The starting design was a nanobody directed at a lipocalin-like domain-containing protein from a Saprospirales bacterium.

Target: MFASCGDDTEDCSAGLYGDDCENRLQDLYIGTWSGDDCDGDPYSIVISGGDTAEDIVILNGGLEIQGKATSQTMFDIPTQTLTEPVFQLEVTIVGDGTLLEDGTISFTATVTSAFGGGTCTNIMTKQ

Starting nanobody: QVQLQESGGGLVQAGGSLRLSCAASGTTLINYFAGWYRQAPGKEREFVATIYTGGATKYADSVKGRFTISRDNAKNTVYLQMNSLKPEDTAVYYCAVRNRSKIYSPRFEPYWGQGTQVTVSS

Residues are numbered sequentially along each chain, not by an antibody scheme. All structures and binding changes here were computed, not measured.

The nanobody's F33, Y37, T50 and Y52 gathered around a largely hydrophobic target loop running from P85 to L89. Its CDR3 reached further, with K102 forming salt bridges to the target's D37, D39 and D41, and F108 resting on the target's N60, L63, I93 and V111. This was the first working design, the best so far, on which mutations were tried.

## Trial 1: CDR2 and CDR3

Carrying Y52I and V97F, the complex was predicted to be far less stable than the starting one. Y52 had hydrogen-bonded to the backbone of target F87 and Q88, which isoleucine's side chain cannot do, while V97 only grazed F87. No reliable pose emerged, so the cause remained uncertain.

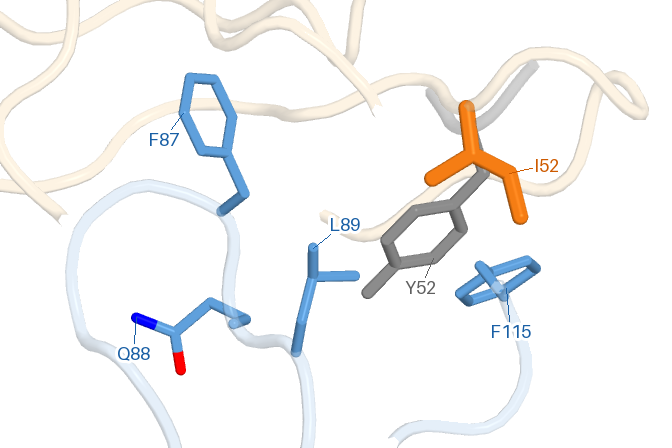
Y52I near target F87, Q88 and F115, with the old side chain gray, the new one orange and target residues blue. In every panel, a dashed line is a polar contact in that particular model; the text goes by what most predictions agree on, which may be fewer bonds.

## Trial 2: CDR2 and CDR3

With Y52Q and F108Y, the binder was predicted to bind far less tightly, and it could not be placed with confidence. Glutamine removed the ring that lay against target F115, and tyrosine brought a hydroxyl to a mostly nonpolar patch. Either could have been costly.

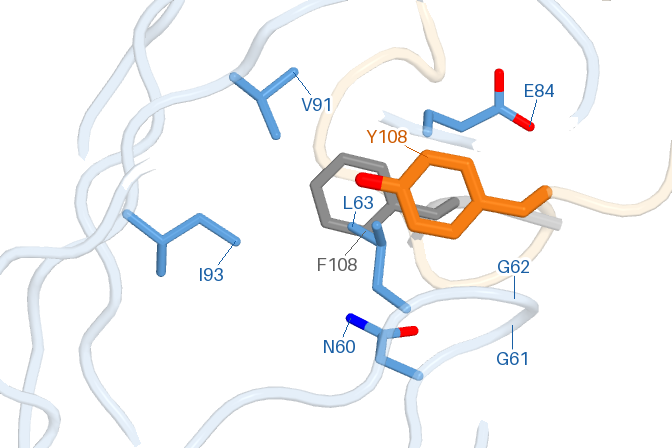
F108Y near target N60, L63 and I93.

## Trial 3: CDR1

With F33I and G35S, predicted affinity fell sharply. F33 had contacted target F87, L89 and F115, a span that isoleucine may be too small to cover. Serine added bulk where G35 just reached F87. Without a dependable pose, both explanations were tentative.

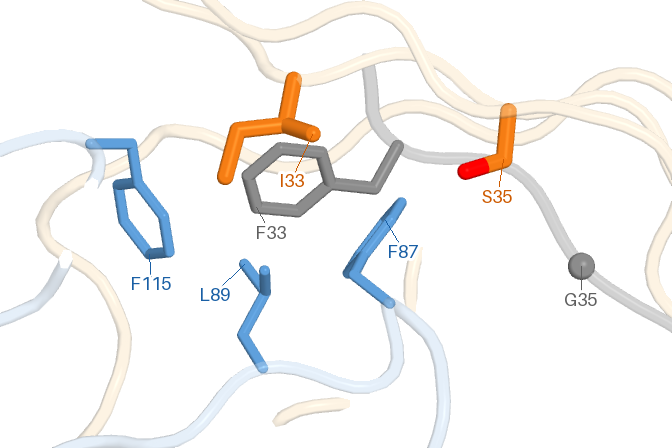
F33I and G35S near target F87, L89 and F115.

## Trial 4: CDR3

Relative to the working design, Y104L and S105V left the predicted interaction about as strong, and were not kept. L104 stayed against target G117 and G118 but lost the hydrogen bond to F115's backbone. V105 exchanged a hydrogen bond to target D37 for added packing on Y43. Those two bonds therefore seemed dispensable.

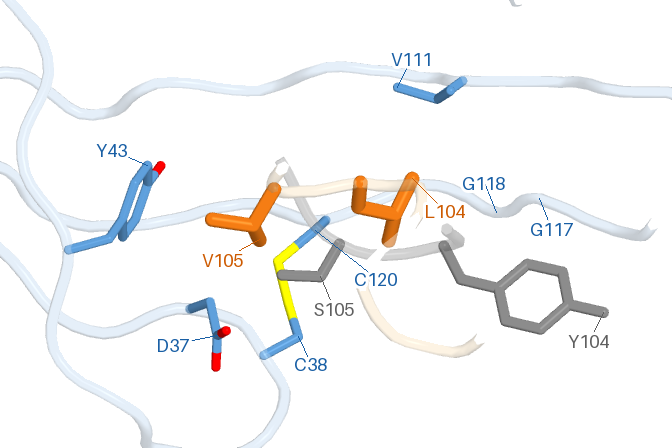
Y104L and S105V near target D37, Y43, G117 and G118.

## Trial 5: CDR1 and CDR3

For F33Y with F108M, the predicted result was worse. Y33 retained target F87 and L89 but lost F115. M108 touched only target N60, giving up L63, I93 and V111, which suggested that a flexible chain covered this patch less well than a ring.

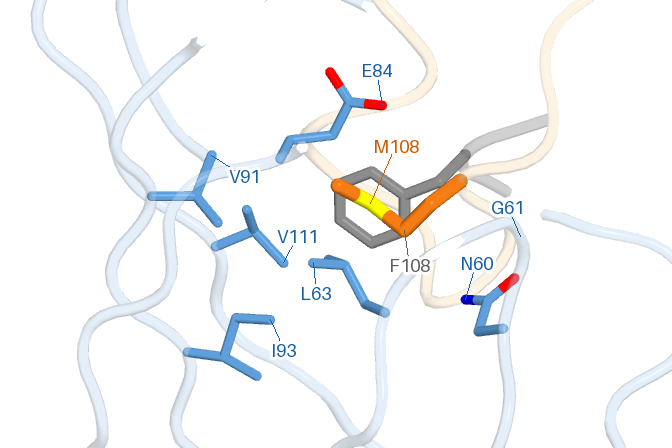
F108M near target N60, L63, I93 and V111.

## Trial 6: CDR1 and CDR3

The prediction for F33Y with R100Y was that binding dropped steeply. Both original residues had leaned on target F115, and R100Y also removed a positive charge facing an acidic protein. No trustworthy pose was available to show what had changed.

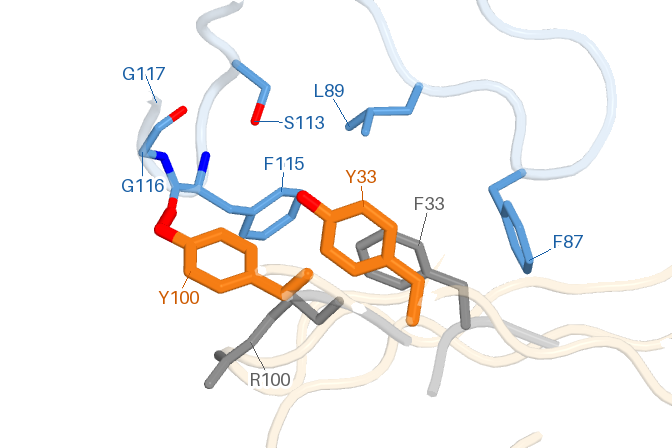
F33Y and R100Y near target F87, L89 and F115.

## Trial 7: CDR1 and CDR3

Carrying F33W and I103H, the modelled complex appeared less stable. W33 held target F87 and L89 but not F115. The more polar H103 left target L89 and barely reached D39, while the binder's K102 lost its salt bridges to D37 and D39, a plausible part of the cost.

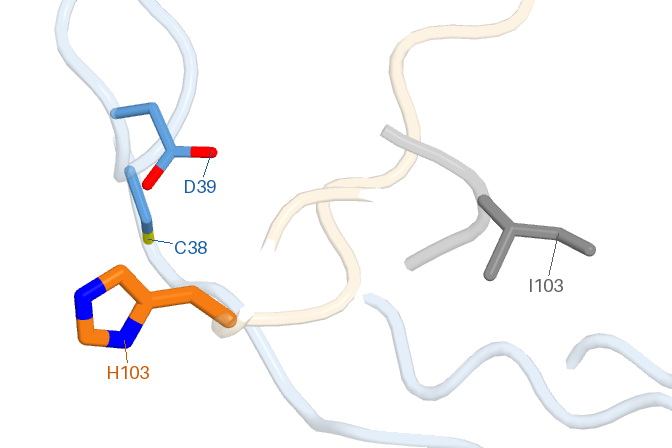
I103H near target C38 and D39, with the old binder laid onto the new pose.

## Trial 8: CDR2 and CDR3

With T50I and Y104R, the binder was predicted to bind far more tightly. The larger, nonpolar I50 kept target F87 and added Q88. R104 gave up tyrosine's hydrogen bond to target F115, but stayed on G117 and G118 and formed a salt bridge with D39. Packing and charge may both have helped, and the pair entered the working design.

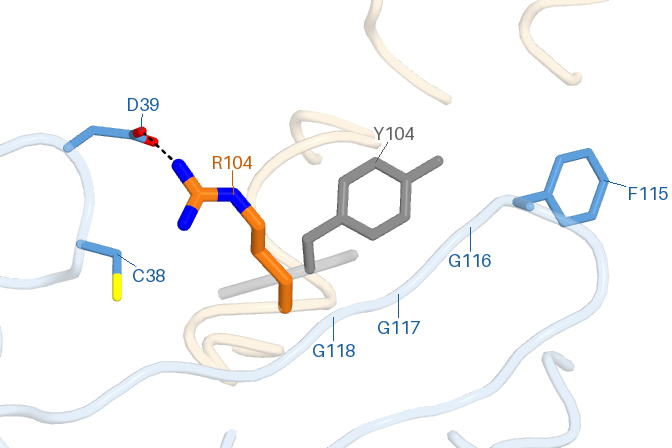
Y104R near target D39, F115, G117 and G118.

## Trial 9: CDR2 and CDR3

With I50M and S105K, predicted affinity fell a long way. M50 touched the same target residues as isoleucine, F87 and Q88. Position 105 had made a backbone hydrogen bond to target N122; as lysine it paired with D39, while the binder's R104 lost that partner. This exchange did not readily explain so large a drop.

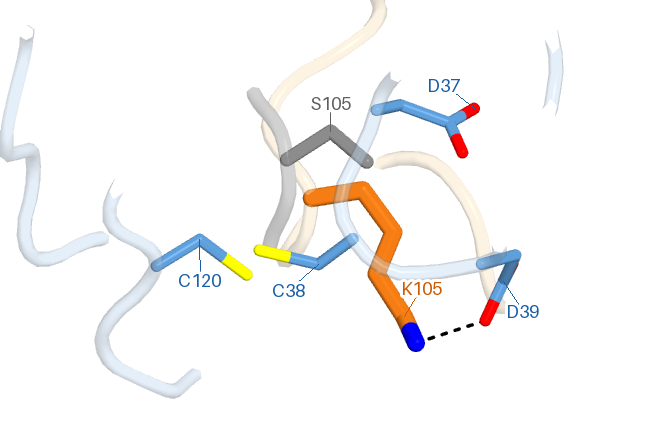
S105K near target D37, C38 and D39.

## Trial 10: CDR3

Relative to the working design, I103L and S105G made the predicted interaction weaker. Position 103 moved from target V111 to F115, G105 made only glancing contacts, and the binder's K102 lost its salt bridge to D37. Glycine's flexibility may have loosened the loop.

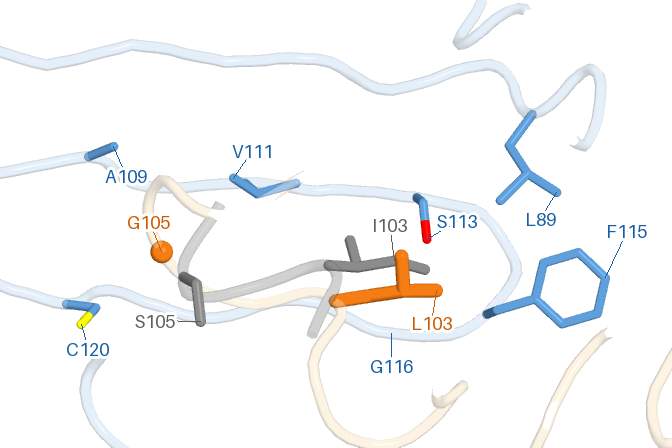
I103L and S105G near target V111, F115 and C120.

## Trial 11: CDR2 and CDR3

For Y52T with F108K, the predicted result was far worse, with no convincing pose. Threonine was probably too short to replace Y52 against target L89 and F115. Lysine put a charge where F108 had met target L63 and V91, although acidic E84 was also nearby.

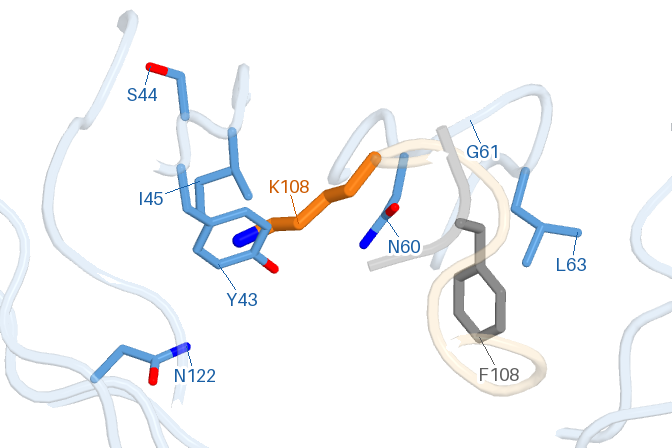
F108K near target Y43, N60 and L63, with the variant laid onto the earlier design's pose.

## Trial 12: CDR2 and CDR3

The prediction for I50L with S105T was that binding went down. L50 still met target F87 and Q88, and T105 lay against D37 and Y43 in place of the backbone bond to N122. The contacts offered no clear reason, though isoleucine's particular shape may have suited position 50.

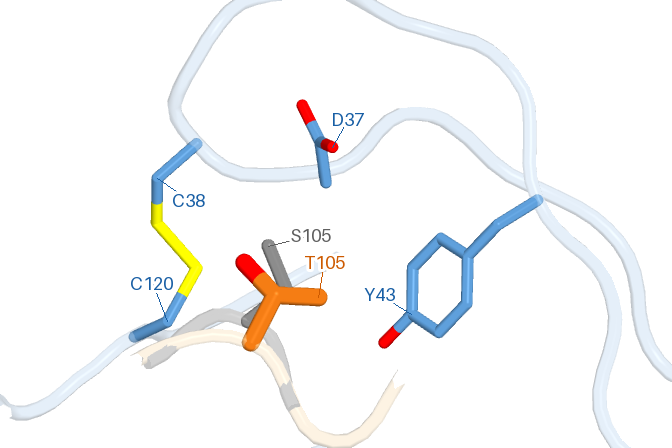
S105T near target D37 and Y43.

## Trial 13: CDR3

Carrying P106V and R107N, the modelled complex appeared more stable, and both mutations were kept. V106 met target F107, giving up proline's contacts with Y43, N60, A109 and V111. N107 stayed on target Y43 and replaced a salt bridge to D37 with a hydrogen bond. The binder's S101 and R104 gained hydrogen bonds to target D39 and C38, so the benefit may have come from the loop resettling.

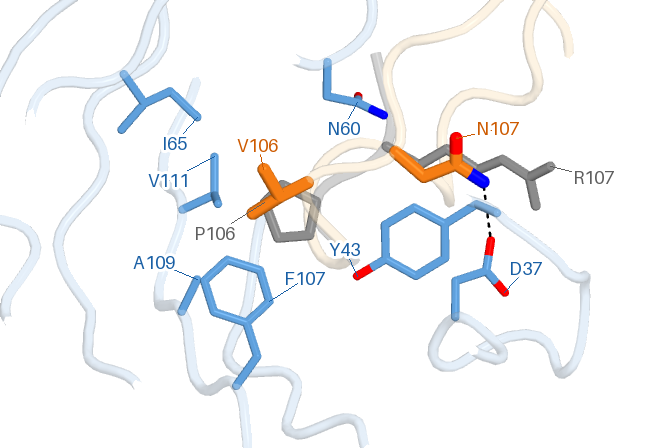
P106V and R107N near target D37, Y43 and F107.

## Trial 14: CDR3

With I103G and S105F, the binder was predicted to bind about as tightly, and the working design stayed unchanged. G103 largely gave up target V111 and F115. F105 lost hydrogen bonds to target C38 and Y43 but spread over D37, D39 and C120, perhaps compensating.

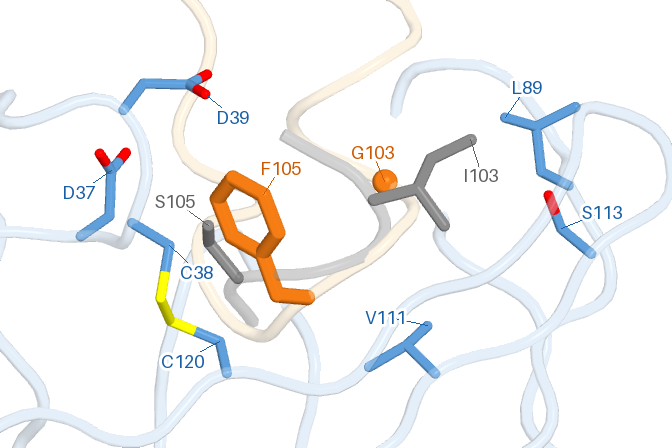
S105F and I103G near target D37, D39, V111 and C120.

## Trial 15: CDR3

With R98Y and S105K, predicted affinity rose, and both joined the working design. Y98 gave up a salt bridge with target E84 and laid its ring against F87 and L89. K105 again took over target D39 from R104, and the binder's V106 gained N60, A109 and V111. S105K had fared very differently in trial 9, so its value probably depended on the accompanying mutations.

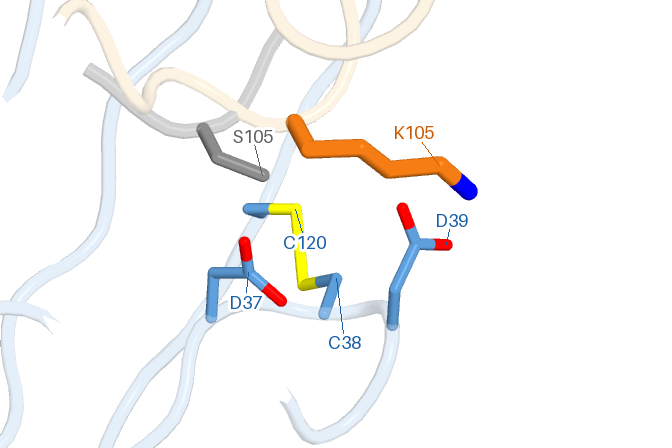
S105K near target C38, D39 and C120.

## Trial 16: CDR2 and CDR3

Relative to the working design, Y52V and R104N made the predicted interaction weaker. V52 retained target F115 but lost L89 and the hydrogen bond to F87's backbone. N104 gained a bond to the backbone of target G117, at the price of a positive charge. Losing the ring, the charge or both could have been responsible.

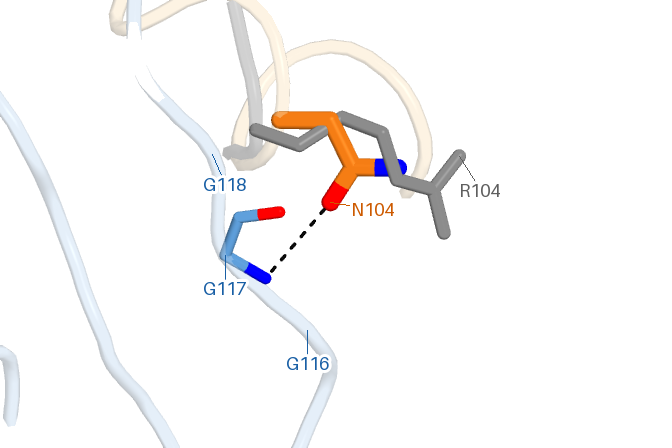
R104N near target G116, G117 and G118.

## Trial 17: CDR1 and CDR3

For F33W with V97I, the predicted result was about the same, and neither was kept. W33 matched phenylalanine's contacts with target F87, L89 and F115, while I97, like valine, only brushed F87. Tryptophan thus seemed tolerable in this setting.

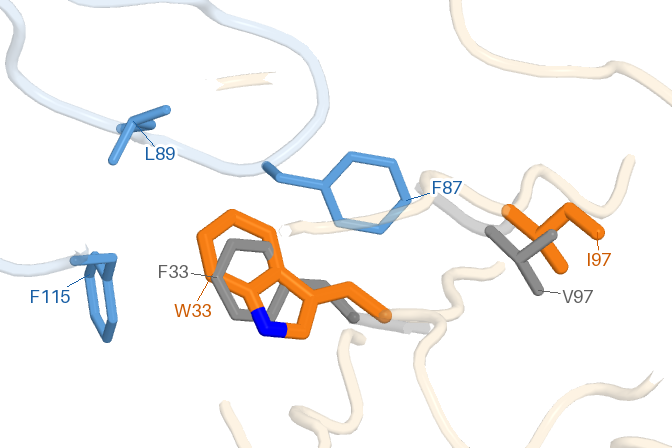
F33W and V97I near target F87, L89 and F115.

## What the predictions favor

The best design came from trial 15 and carried T50I, R98Y, Y104R, S105K, P106V and R107N. Its modelled interface was confident, and its predicted binding was far better than the start's.

Final nanobody: QVQLQESGGGLVQAGGSLRLSCAASGTTLINYFAGWYRQAPGKEREFVAIIYTGGATKYADSVKGRFTISRDNAKNTVYLQMNSLKPEDTAVYYCAVYNRSKIRKVNFEPYWGQGTQVTVSS

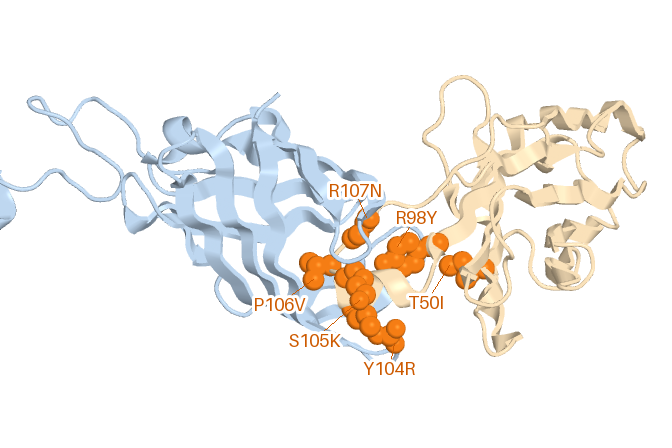
The whole final complex, with the target pale blue, the binder pale orange and side chains that differ from the start as orange spheres.

Because mutations came in pairs, preferences at single positions are inferences. Around the target's V86, F87, L89 and F115, the predictions favored nonpolar and aromatic cover: the binder's F33, I50, Y52 and Y98, supported by framework Y37 and W112. They also favored F108 against the target's L63, V91 and V111, with V106 close by.

Near the target's acidic D37, D39 and D41, they favored positive side chains, with K102 and K105 making salt bridges and R104 alongside. More charge was not always better, since two improving pairs each removed an arginine, and neutral N107 served against D37.

The changes to avoid were replacing Y52 or F108, exchanging I50 for leucine or methionine, and putting isoleucine or tyrosine at position 33. Every pair containing one of these was predicted to weaken binding.